User: The target is the mucin-binding protein from Lactobacillus helveticus.

Target sequence: MKHGTVTYNPHDNPAKPGEPINPNDPNSPKVTDNDVDYSKSVKENIHYVGAGDQTPSDNVQNVTLTRSITVDRVTGNIISSTKWQPSQIDYK

Starting minibinder: SKQIVPPGEMTLEADDPDDEPLRETAKIQPDPGSRTAQQREIQRRLFRRLLRRLLRRLDRRRRRRR

All structures and binding outcomes here are computational estimates, not measurements.

Would G8M, L54F and R66L together leave the binder holding the target any differently?

Reply: No, predicted binding is essentially the same. Met8 rests against the target's Ile46 and Tyr48, whereas Gly8 only grazes its Val49 and Gly50. Phe54 keeps leucine's partners, and position 66 stays unengaged. The pose shifts, passing the backbone hydrogen bond with target Val49 from binder Glu9 to Pro7. The starting design remains the current lead.

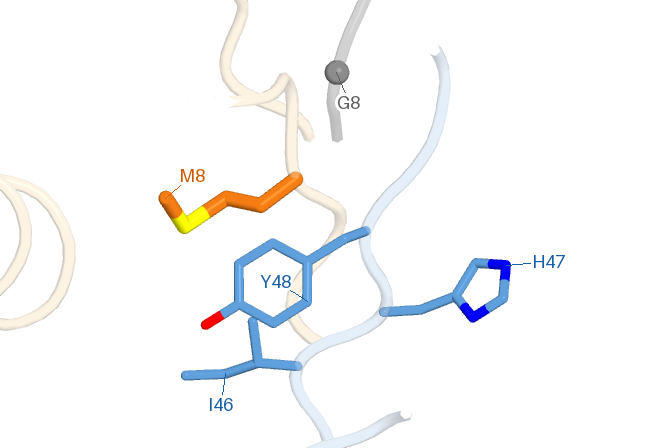
G8M beside target Ile46, His47 and Tyr48, with the old binder overlaid on the new pose, the old side chain gray, the new orange and target residues blue. Dashes in these pictures mark polar contacts in a single prediction; the text follows the consensus of the predictions, so the two can differ.

User: How should the P6N, P7T and Q43E variant rank against the current lead?

Reply: Above it in predicted binding, so all three carry forward. The pose shifts, and Thr7 makes a backbone hydrogen bond with target Val49 that Pro7 lacks. Glu43 keeps glutamine's contact with target Ile46 and adds a hydrogen bond to Tyr48, while position 6 stays peripheral. Removing prolines may ease strand pairing, but no mutation can be credited alone.

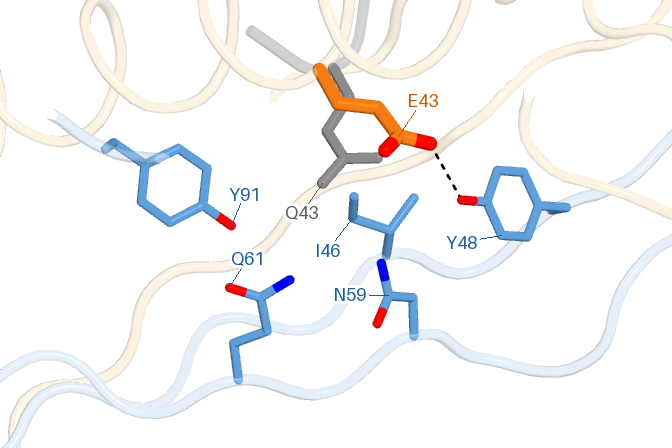
Q43E with target Ile46, Tyr48 and Tyr91.

User: Would you expect I4F to help this binder engage the target?

Reply: No, modelled engagement seems unaffected, and Ile4 stays. Isoleucine in this loop leans on target Ala51, which phenylalanine only brushes, suggesting the contact matters little.

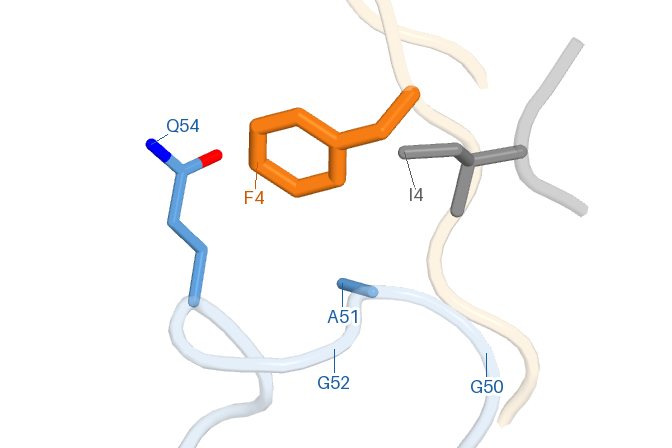
I4F near target Gly50, Ala51, Gly52 and Gln54.

User: Does I28D weaken or strengthen the association?

Reply: It is predicted to do neither. Ile28, on the binder's second strand, touches target Tyr48, while the charged aspartate finds no lasting partner. That hydrophobic contact appears dispensable, though the current lead keeps it.

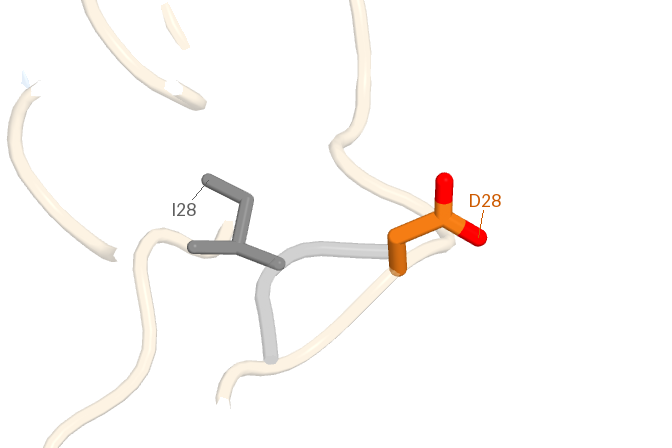
I28D, with the old binder overlaid on the new pose and no target residue near enough to draw.

User: What's E9S likely to do to binding?

Reply: Likely nothing, so it isn't kept. Glutamate and serine at this first-strand position make the same backbone hydrogen bond with target His47, which needs no side-chain charge.

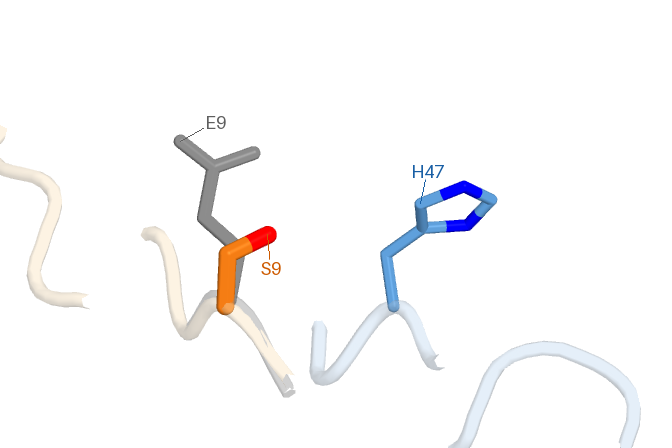
E9S beside target His47.

User: Would E9I leave the binder holding the target any differently?

Reply: Yes, far more strongly in the prediction, making this the current lead. The backbone bond to target His47 persists, while binder Thr7 gains contact with target Val49, and binder Ile28 with target Ile46. Since serine changes nothing, losing the charge seems insufficient. Beta-branched isoleucine may steady the strand, though the contacts alone don't explain so large a gain.

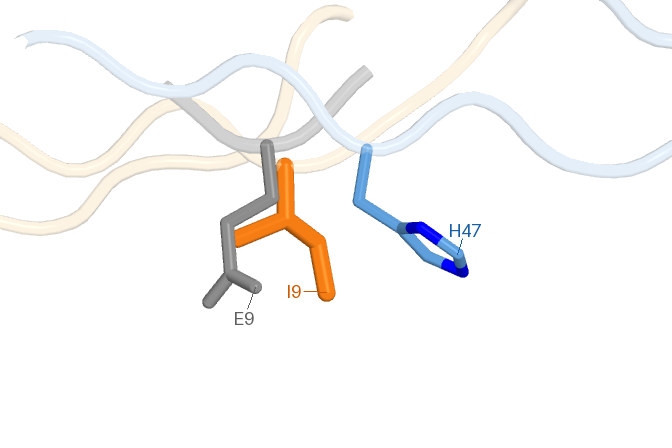
E9I beside target His47.

User: How should G8A rank against the current lead?

Reply: Below it in predicted binding, so Gly8 stays. Glycine skims the target's His47, Tyr48 and Val49. Alanine presses against that tyrosine, and binder Ile28 loses target Ile46. A side chain may fit poorly in this pose; methionine's neutral result comes with other mutations and a shifted pose.

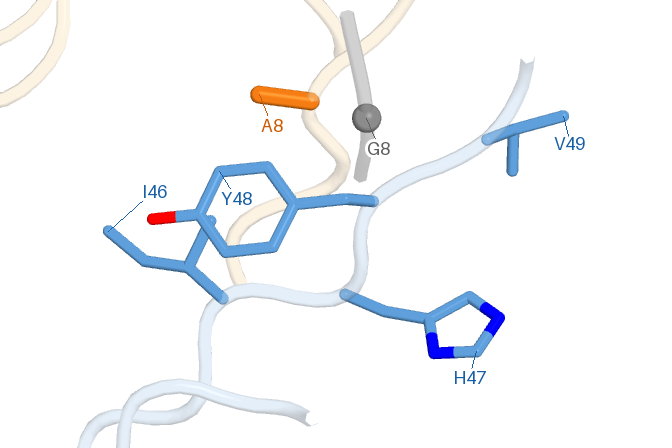
G8A with target Ile46, His47, Tyr48 and Val49.

User: Would you expect T11V, L55I and R62A together to help engagement?

Reply: No, they are predicted to hinder it and aren't kept. Val11 retains the backbone bond to target Asn45, and Ile55 still meets target Leu65 and Trp84. Ala62 gives up arginine's hydrogen bond to the target's Ser81 backbone and its contact with Thr82. Which mutation causes the decline is unresolved.

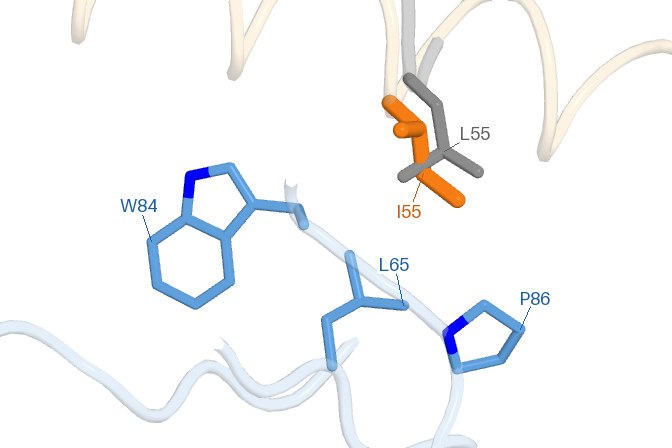
L55I with target Leu65, Trp84 and Pro86.

User: Does R62V weaken or strengthen the association?

Reply: Neither, by the prediction, so Arg62 stays. Valine at this helix position loses target Ser81 and Thr82 but also removes a positive charge near target Arg67, although binder Arg63 now approaches it. New interactions, including a salt bridge from binder Asp16 to target Lys40, may compensate.

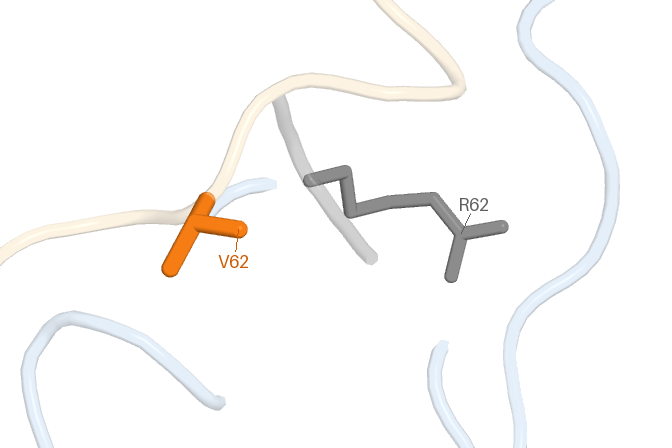
R62V, with the old binder overlaid on the new pose and no target residue near enough to draw.

User: What are T7S, I9E and L51F likely to do to binding?

Reply: Likely diminish it greatly, so the current lead stands. The pose shifts, and binder positions 7 and 9 lose their backbone bonds to target Val49 and His47. Phe51 trades leucine's contact with target Pro86 for a patch including Val63, Leu65 and Ile89. Reversing the favorable E9I plausibly contributes, but it isn't isolated here.

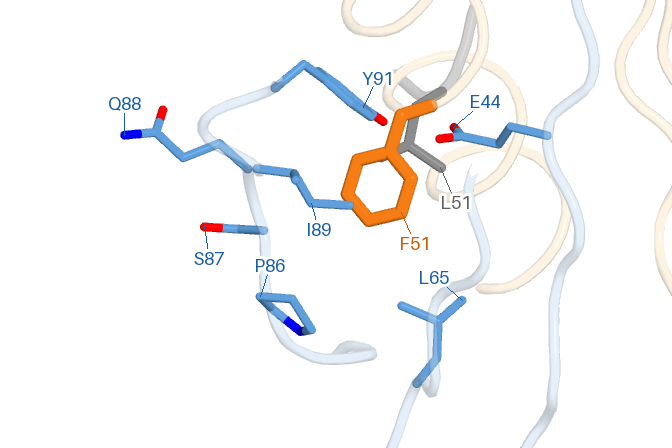
L51F with target Leu65, Pro86, Ser87, Gln88 and Ile89.

User: Would L55N leave the binder holding the target any differently?

Reply: No, computed binding is about the same, and Leu55 stays. Leucine lies against the target's Leu65 and Trp84, whereas asparagine meets its Lys83 and Trp84, hydrogen bonding to the latter's backbone. The pose shifts, and binder Glu43 loses its bond to target Tyr48, so gains and losses may cancel.

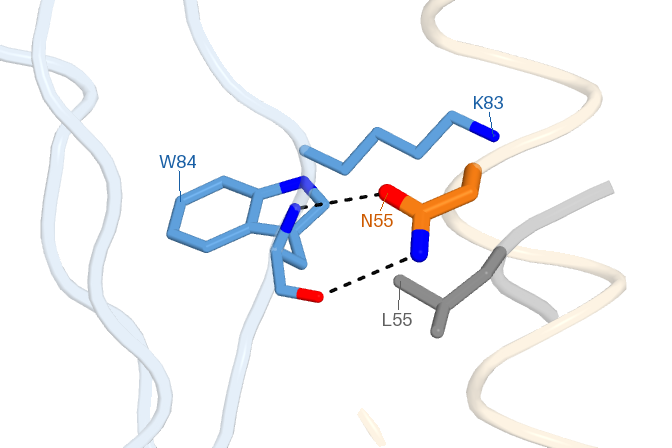
L55N with target Lys83 and Trp84, the old binder overlaid on the new pose.

User: How should N6Y rank against the current lead?

Reply: Above it in predicted binding, and it becomes the current lead. Asn6 has no stable partner, but Tyr6 nestles against the target's Tyr48, Gly50, Ala51 and Pro56. Its broad ring probably covers surface that asparagine cannot. Beyond the strand's other end, binder Asp15 gains a backbone bond with target Ser41.

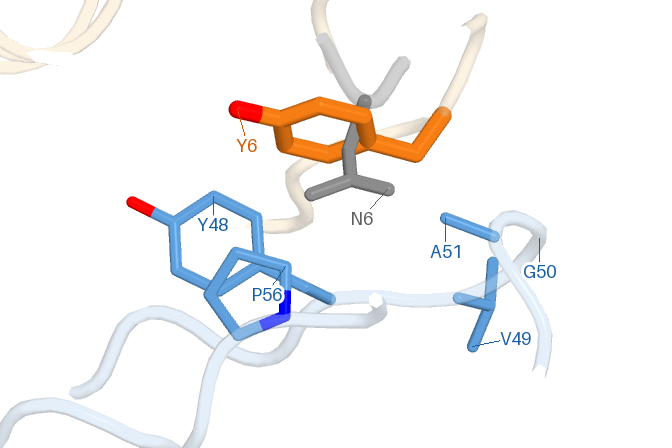
N6Y with target Tyr48, Gly50, Ala51 and Pro56, the old binder overlaid on the new pose.

User: With Tyr6 in place, would you expect G8A to help engagement?

Reply: No, it is again predicted to hinder it, so glycine stays. Alanine turns a glancing contact with target Tyr48 into a close one, while binder Met10 and Glu43 lose target Tyr91. The added methyl may nudge the surrounding interface out of position.

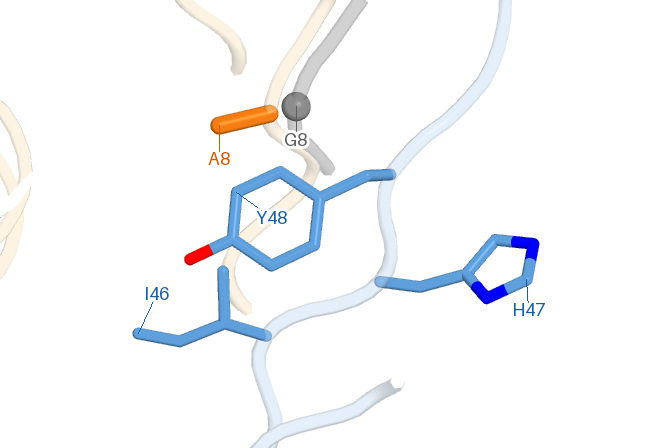
G8A with target Ile46, His47 and Tyr48.

User: Does the G8A, Q29V and D59E variant weaken or strengthen the association?

Reply: It weakens the modelled association and isn't kept. Loop position 29 remains unengaged, and Glu59 meets target Lys83 as aspartate does. Ala8 again presses on target Tyr48, with the same losses at Tyr91, so G8A could suffice to explain the result.

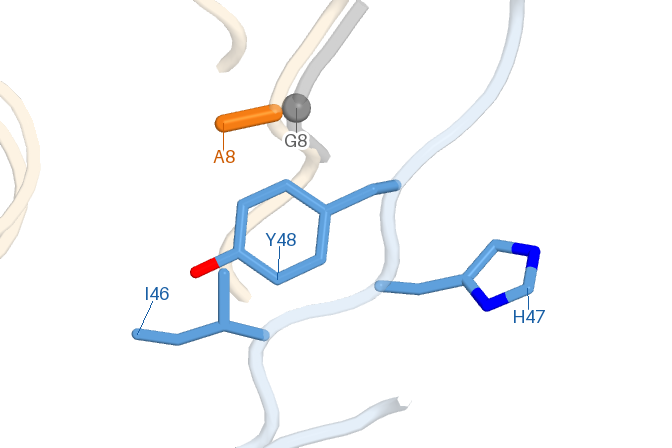
G8A in this combination, with target Ile46, His47 and Tyr48.

User: What are D15E, L46Y and L55W likely to do to binding?

Reply: Likely diminish it sharply, so none carries forward. Glu15 loses aspartate's hydrogen bonds to target Ser41, and Tyr46 loses leucine's faint contact with target Ile46. Trp55 keeps the target's Leu65 and Trp84 but swaps Pro86 for Lys40. A detached loop and extra bulk on the helix could both contribute.

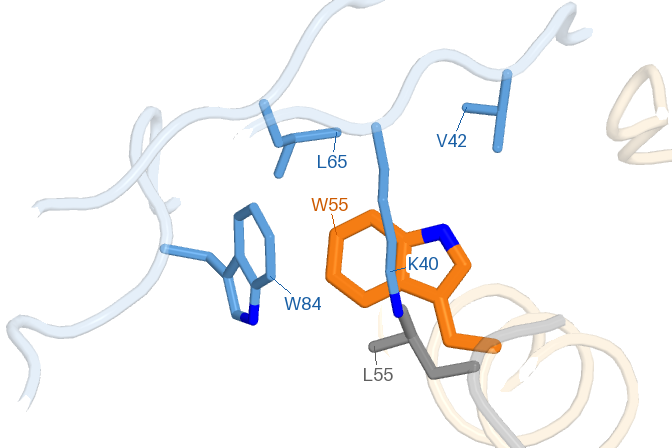
L55W with target Lys40, Val42, Leu65 and Trp84.

User: Would G8A, F47A and D59E leave the binder holding the target any differently?

Reply: Yes, more weakly in the prediction, so the current lead stands. Binder Phe47 spans the target's Glu44, Val63 and Gln88 through Tyr91, whereas alanine scarcely reaches Glu44. Ala8 again meets target Tyr48, and Glu59 keeps target Lys83. Because G8A is unfavorable alone, the cost of removing the ring is uncertain.

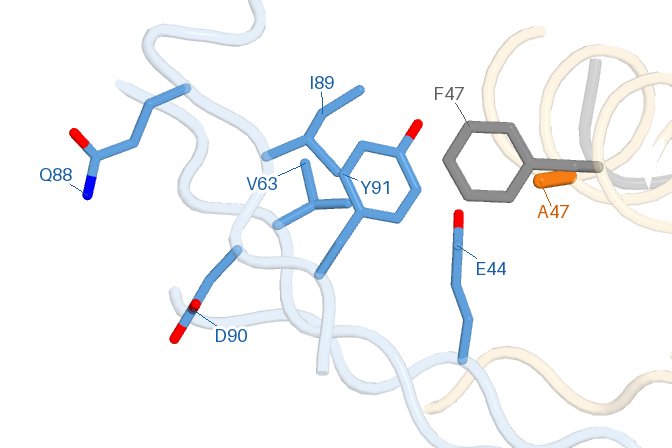
F47A with target Glu44, Val63, Gln88, Ile89, Asp90 and Tyr91.

User: Which design comes out best, and what does this target want?

Reply: The best carries P6Y, P7T, E9I and Q43E, and is predicted to bind far better than the start, with a confidently modelled interface.

Final sequence: SKQIVYTGIMTLEADDPDDEPLRETAKIQPDPGSRTAQQREIERRLFRRLLRRLLRRLDRRRRRRR

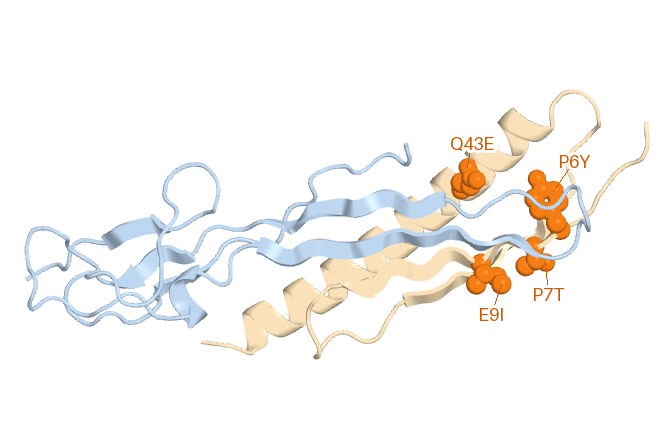
The final complex, with the target pale blue, the binder pale orange and side chains that differ from the start as orange spheres.

The predictions favor a binder strand whose positions 7, 9, 11 and 13 pair through the backbone with target Val49, His47, Asn45 and Lys43, with binder Asp15 continuing onto target Ser41. The clearest side-chain preferences are aromatic tyrosine at 6, tiny glycine at 8 and beta-branched, hydrophobic isoleucine at 9. Binder Thr7 and Glu43, the latter hydrogen bonding to target Tyr48, are supported only as part of a group.

On the helix, the favored design keeps Phe47 and leucines 51, 54, 55 and 58 against a surface including target Val42, Val63, Leu65, Trp84 and Pro86, although position 55 tolerates asparagine. The single mutations at binder positions 4, 28 and 62 make little predicted difference. The predictions argue against alanine at 8 and against combinations that break the backbone pairing, even when a larger side chain adds contacts elsewhere.